Student: The target is a bacterial signal transduction histidine kinase: MLLLLHLRPIGLKDKSLGEGIKDLVVDLQKKVPMKVVHDIEEFKVPKGIEDHLFRITQEAISNTLRHSKGTKVTIELFNKEDYLLLRIQDDGKGFNVDDKLEQSYGLKNMRERALEIGATFHIVSLPDAGTRIEVKAPLNKEESNDD

The starting design is a 93-residue minibinder: SRRERKEFERRFLKMYRAFFAEANKLFRKASELIRKARAGDEEAKEELRELLEGLRRFRDEFRREVAKFDGKDRLHKKDVEWLSGAFEKVLSL

In silico complex, binder last:
Amino acid sequence: MLLLLHLRPIGLKDKSLGEGIKDLVVDLQKKVPMKVVHDIEEFKVPKGIEDHLFRITQEAISNTLRHSKGTKVTIELFNKEDYLLLRIQDDGKGFNVDDKLEQSYGLKNMRERALEIGATFHIVSLPDAGTRIEVKAPLNKEESNDD
Amino acid sequence: SRRERKEFERRFLKMYRAFFAEANKLFRKASELIRKARAGDEEAKEELRELLEGLRRFRDEFRREVAKFDGKDRLHKKDVEWLSGAFEKVLSL
């Protein structure tokens, strides 16, 4: 069980996804022994997916803090033209993706939230070296014709 | 051009994913050997030493392949840093 899911903060309200993640990182640095950092590109994220991505970020961080035993967790948000890339990664112990732990309730919830917005969800892990949760959400294709 | 950026991205990801997949296998084997070596298994200690020597050569191969890319893509840099850090963490155990 991911304990941080029971302490859900107020959502984004009028904040952008990037602003919400930056505020979340500031709050988490006060509460956790791991270093929590971010690298957030500035770009317009469609409003219809911002809340889903923010909740995935919260759940991913909670999962990482629960299982990582590392020293640092990093949240990244990048614009890749045809899609955005959201990543939560750590330098902890990692795990085998096929193990029962990968089938936890929190991981299933994140996968379902990603599907609701047409995003892909991947977990990549290196034993004894860390874990990365990666979400790719499509962006509006009509904008790719401008340049 | 956008076409050129996509082809560059495909080449990088193909290389990176191949190294990542093999690193995963090597790290899993290293984890098992470390547990056995800490429990006093002398054969595991020797196997671990040989594995780590091979892992150093594999890391060096990764560095050589990464050098074939111009190193300017910010996300590629982060991927390289993550896997490179993983090599160093395991090699220091």

Where do they meet?

Tutor: Binder helices 1 and 3 lie against the target's strands and adjoining loops. The target offers acidic groups such as Asp39 and Glu41, the basic pair Arg87 and Arg132, and a largely nonpolar stretch from Val124 to Ala129 that includes Asp128. Every structure and outcome we discuss is computed, and nothing is measured.

Student: Take R28V/W82E first. Binder Arg28 grazes target Asn96 and Pro127, while Trp82, in helix 3, rests on target Val124, Gly130, Thr131 and Arg132.

Tutor: This mutant underperforms the start by a wide margin in silico, with no reliable pose. Trading an aromatic ring for a carboxylate probably costs packing, though the two mutations cannot be separated here.

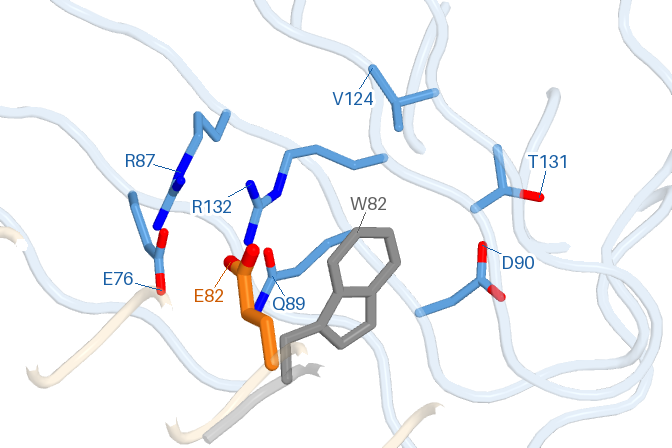
W82E laid onto the earlier pose, with the old side chain gray, the new one orange, and target residues including Val124, Thr131 and Arg132 blue. Only one of the repeated predictions is pictured each time, with dashes for its possible hydrogen bonds; some don't hold up in repeat predictions, and the text doesn't count them.

Student: What about D79Q? Asp79, also in helix 3, forms salt bridges with target Arg87 and Arg132.

Tutor: It underperforms severely, and the binder cannot be placed with confidence. Glutamine can hydrogen-bond but lacks the negative charge those arginines likely require.

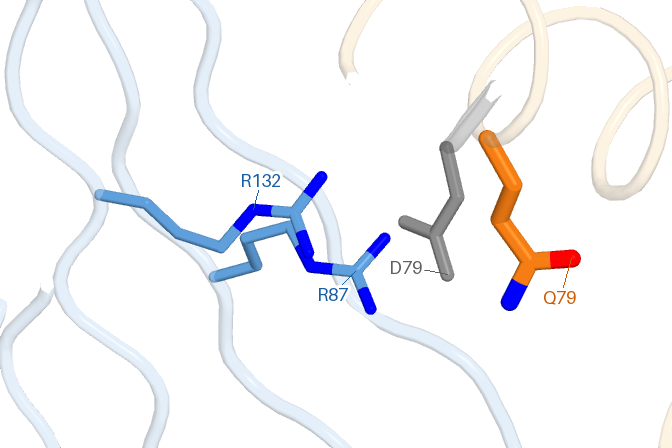
D79Q beside target Arg87 and Arg132.

Student: I34R changes a helix 1 residue that has no lasting contact with the target.

Tutor: In silico, it outperforms the start. Arg34 forms a salt bridge with target Asp128, a plausible source of the gain. Binder Asn24 also trades packing against target Leu126 for a hydrogen bond to the Ser125 backbone. This mutant becomes the template, the running best on which mutations are made and judged.

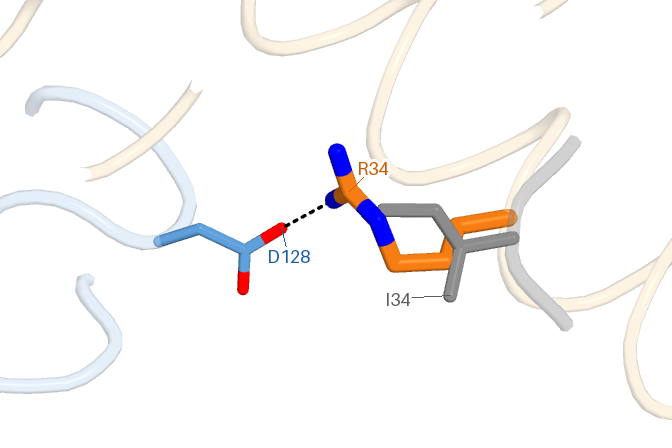
I34R with target Asp128.

Student: And R74P? In helix 3, Arg74 pairs with target Asp39 and Glu41.

Tutor: It performs about level with the template, which stays. Proline keeps no steady contact, so those salt bridges seem to contribute little overall.

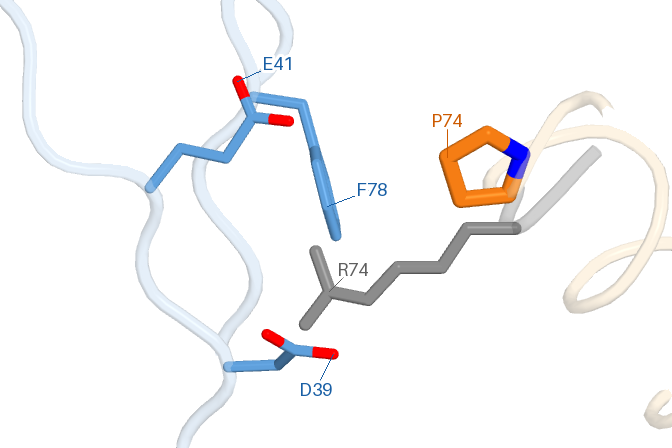
R74P near target Asp39, Glu41 and Phe78.

Student: How does F27V/A86L fare? Phe27 in helix 1 lies against target Leu126, Pro127 and Ala129, and Ala86 in helix 3 brushes Leu126 and Ala129.

Tutor: It underperforms heavily, leaving no dependable pose. Shrinking one side chain while enlarging another may spoil the fit around the same target patch.

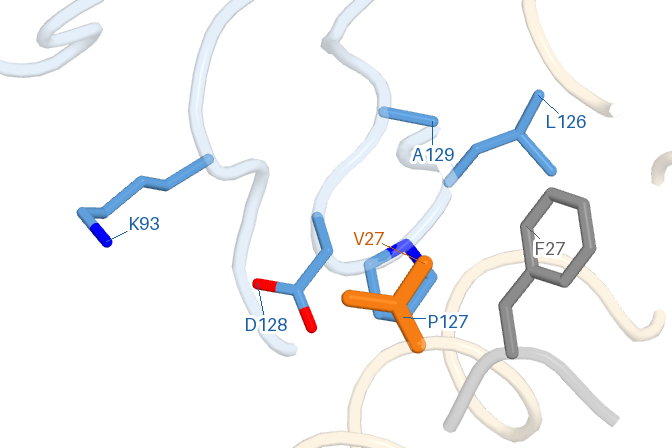
F27V overlaid on the earlier pose, with target Leu126, Pro127, Asp128 and Ala129.

Student: N24T replaces the binder asparagine that hydrogen-bonds to the backbone of target Ser125.

Tutor: The prediction is essentially a tie, so the template stands. Thr24 only skims target Ser125, Leu126 and Pro127, suggesting that the hydrogen bond is dispensable.

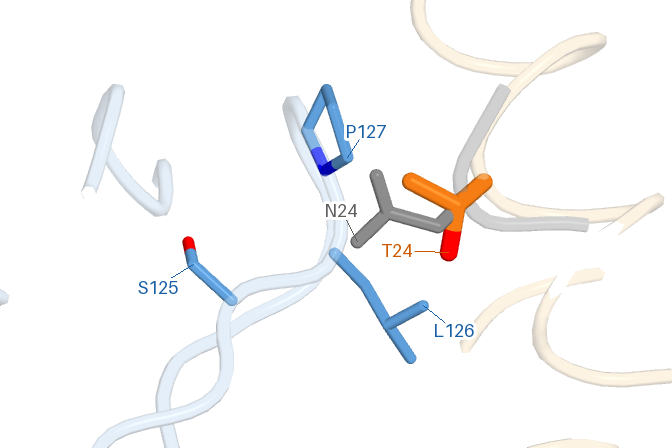
N24T alongside target Ser125, Leu126 and Pro127.

Student: N24K/R28G changes that same asparagine, plus its helix 1 neighbour Arg28, which just reaches target Pro127.

Tutor: Together they outperform the template in silico, and both are carried forward. Lys24 lies against target Leu126, while Gly28 stays in slight contact with Pro127. Lysine's hydrocarbon stem may suit the leucine, but neither mutation can be credited alone.

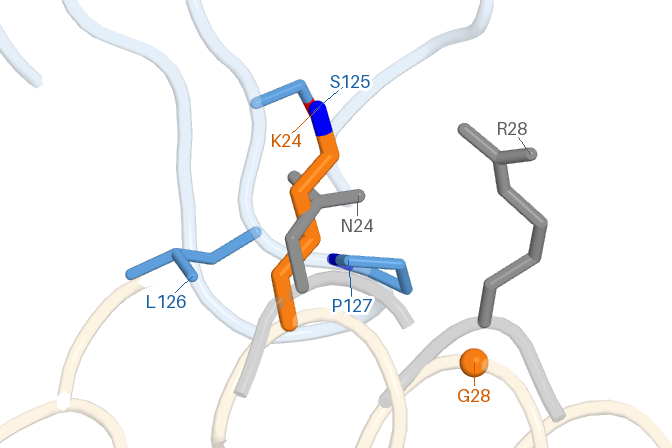
N24K/R28G with target Ser125, Leu126 and Pro127.

Student: What does D79Y do, with tyrosine replacing the partner of target Arg87 and Arg132?

Tutor: It greatly underperforms the new template. Tyr79 finds no stable contact, the pose shifts, and the losses include binder Arg34's bridge to target Asp128. A bulky neutral ring apparently cannot stand in for the charge.

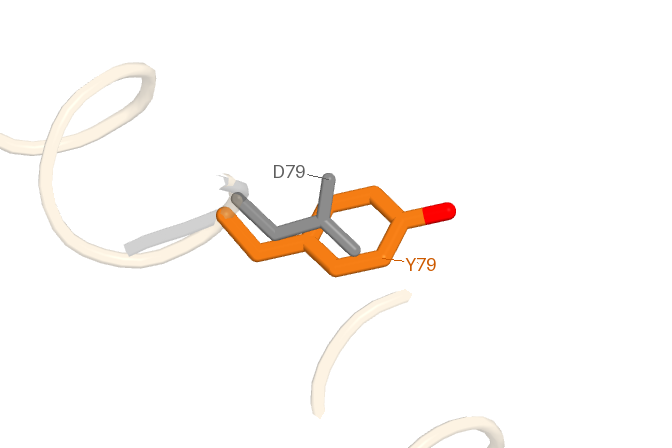
D79Y, with the old binder laid onto the new pose.

Student: Consider A86M, at the binder alanine lightly touching target Leu126 and Ala129.

Tutor: This underperforms by a large margin. Met86 does pack against both, but binder Phe27 loses target Pro127, binder Trp82 loses target Leu126, and the binder's Arg34 salt bridge disappears. The longer side chain probably wedges its neighbours away.

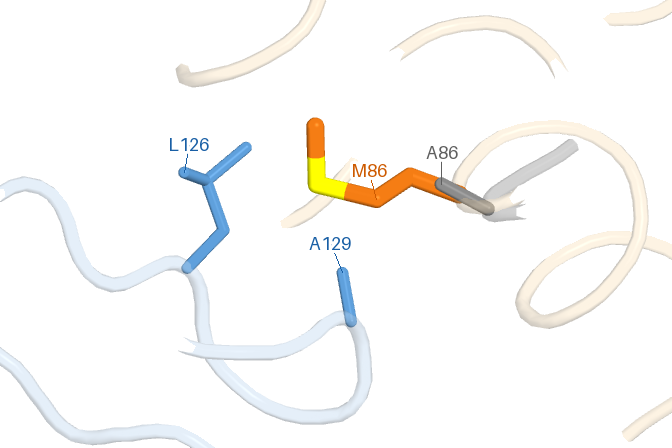
A86M next to target Leu126 and Ala129.

Student: And F20W/K89R? Phe20 in helix 1 sits on target Val124 and Leu126. Lys89 in helix 3 hydrogen-bonds to the target backbone at Asp91 and Gly92 and leans on Asp128.

Tutor: The pair underperforms in silico. Trp20 adds contact with target Ser125, while Arg89 rests on target Asp91 and bonds to the Ala129 backbone. Binder Arg2 and Lys6 gain salt bridges too. Extra bulk or the rearranged hydrogen bonds could be responsible, but the contacts do not settle it.

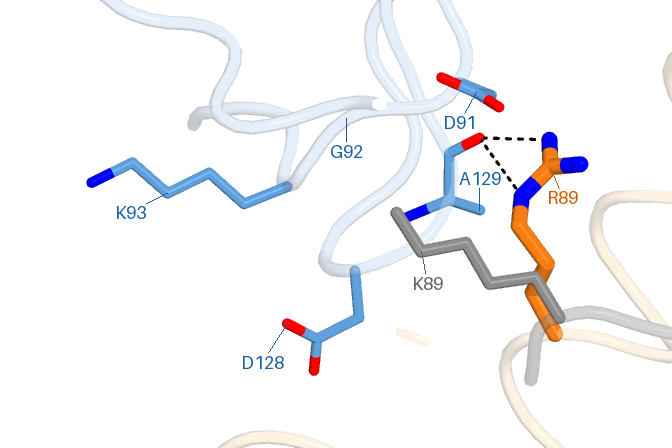
K89R among target Asp91, Gly92, Asp128 and Ala129.

Student: What about W82N? In this template, Trp82 covers target Gln89, Val124, Leu126, Thr131 and Arg132.

Tutor: The mutant underperforms drastically and yields no trustworthy pose. A small polar amide presumably cannot cover the surface that the ring does.

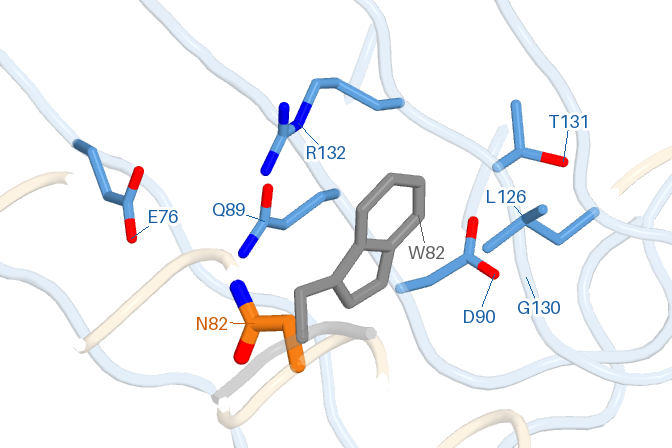
W82N superimposed on the earlier pose, near target Gln89, Leu126, Thr131 and Arg132.

Student: D79W puts tryptophan where the binder's aspartate bridges target Arg87 and Arg132.

Tutor: In silico it underperforms badly. Trp79 makes only glancing contact with those arginines and target Glu134. All three replacements remove the charge, which is the likeliest common cause.

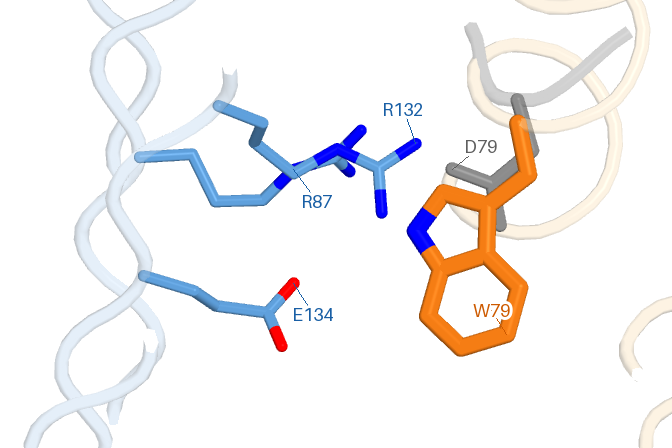
D79W facing target Arg87, Arg132 and Glu134.

Student: W82Q/L93Y changes the ring lying across target Leu126, Thr131 and their neighbours, along with the binder's terminal Leu93, which touches target Asp128.

Tutor: The combination strongly underperforms, and no convincing pose emerges. Losing the ring is a likely cause, although this pair alone cannot show that.

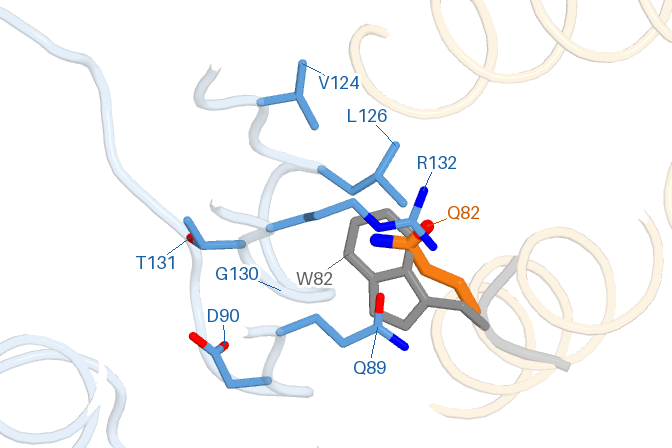
W82Q from the double mutant, laid onto the earlier pose by target Gln89, Val124, Leu126 and Arg132.

Student: And W82Q alone, changing the same ring contacts while keeping binder Leu93?

Tutor: It also underperforms by far, again without a credible pose. This mutation is sufficient for a large loss, probably through missing packing. The effect of L93Y remains unknown.

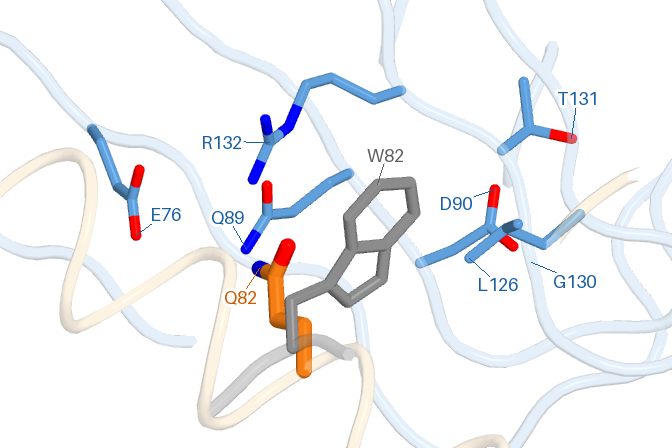
W82Q on the earlier pose, with target Gln89, Leu126, Thr131 and Arg132.

Student: F20R/A86L alters binder Phe20, on target Val124 and Leu126, and binder Ala86, at the edge of target Leu126 and Ala129.

Tutor: It underperforms sharply. Arg20 keeps contact with target Val124 but brings positive charge near target Arg132. Leu86 presses on target Leu126 and Ala129, while binder Phe27 and Trp82 lose some packing. Repulsion and crowding may both contribute.

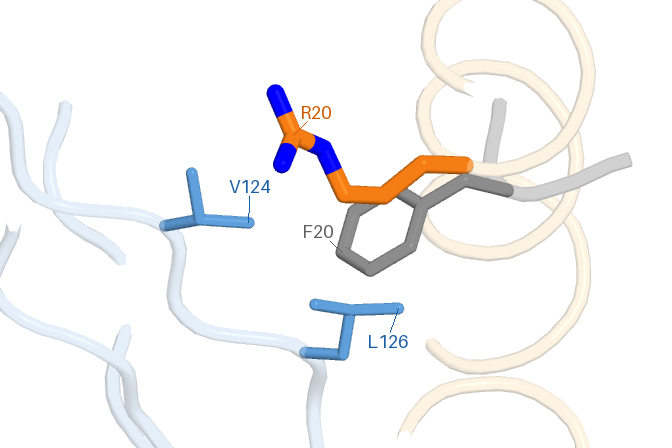
F20R beside target Val124 and Leu126.

Student: How about F27V by itself, at the binder ring resting on target Leu126, Pro127 and Ala129?

Tutor: Valine underperforms phenylalanine in silico. It holds Leu126 and Pro127 but no longer reaches Ala129, so it is probably too short. The larger loss with F27V/A86L hints that Leu86 adds harm, although the templates differ.

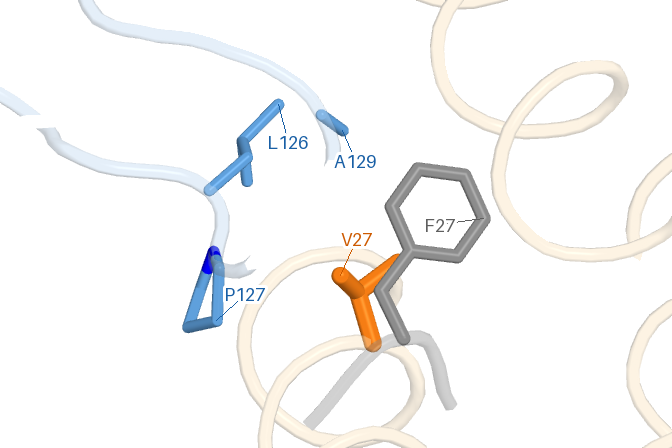
F27V with target Leu126, Pro127 and Ala129.

Student: F20T puts threonine in place of the binder ring on target Val124 and Leu126.

Tutor: This mutant outperforms the template in silico and replaces it. Thr20 hardly touches either residue. Binder Arg2 gains salt bridges to target Glu81 and Asp82, and binder Lys6 to Asp82, while binder Lys89 loses its bond to target Gly92. A smaller residue may let helix 1 settle better, but those bridges also appear with F20W/K89R, so they do not fully explain the gain.

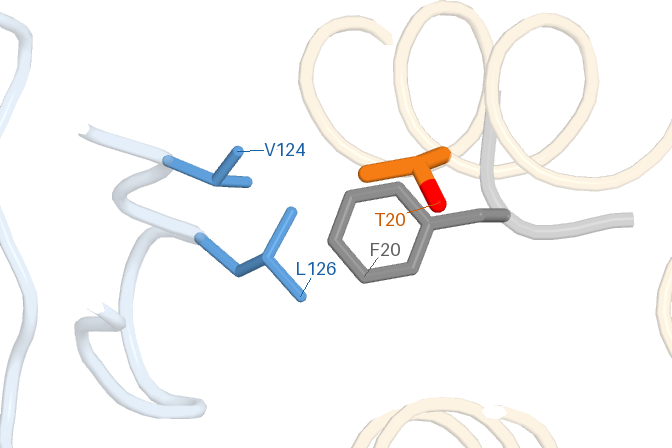
F20T near target Val124 and Leu126.

Student: What of W82F? Binder Trp82 now contacts target Gln89, Leu126, Thr131 and Arg132.

Tutor: It roughly matches the template, which keeps tryptophan. Phe82 lies against the same residues, suggesting that an aromatic face matters more than tryptophan specifically.

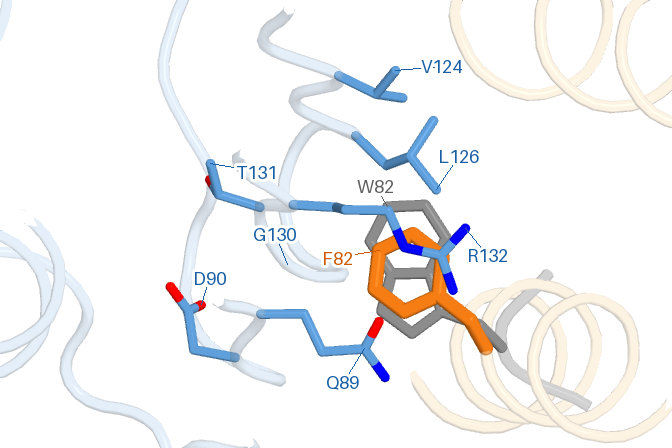
W82F amid target Gln89, Leu126, Thr131 and Arg132.

Student: Which design is best overall?

Tutor: The one carrying F20T/N24K/R28G/I34R, which far outperforms the start in silico and has a confidently predicted interface: SRRERKEFERRFLKMYRAFTAEAKKLFGKASELRRKARAGDEEAKEELRELLEGLRRFRDEFRREVAKFDGKDRLHKKDVEWLSGAFEKVLSL

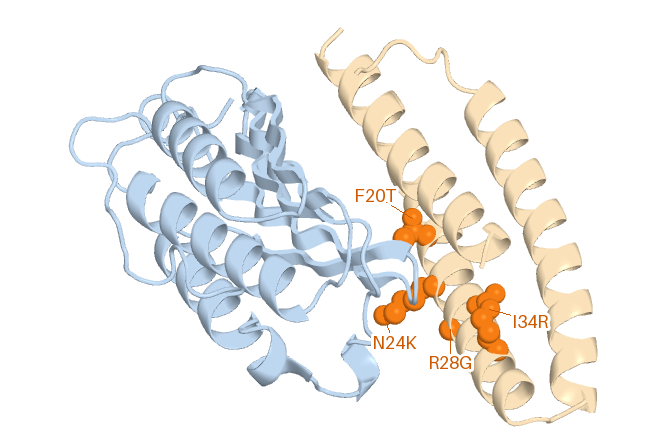
The whole final complex, with the target pale blue, the binder pale orange, and side chains that differ from the start as orange spheres.

Student: So what does this target want from a binder?

Tutor: The predictions favor two anchors on helix 3: a negatively charged Asp79 facing target Arg87 and Arg132, and an aromatic residue at 82, tryptophan or phenylalanine, against target Gln89, Leu126, Thr131 and Arg132. On helix 1, they favor Phe27 over the target's Leu126, Pro127 and Ala129, and Arg34 within reach of target Asp128. Binder Lys24 and Gly28 are supported only as a pair.

More contact is not always better. The modelled binder does best with small residues at 20 and 86, threonine and alanine, and can spare the salt bridges of its Arg74. The predictions argue against neutral replacements at 79, acids or amides at 82, shortening Phe27 to valine, and extra bulk at 86.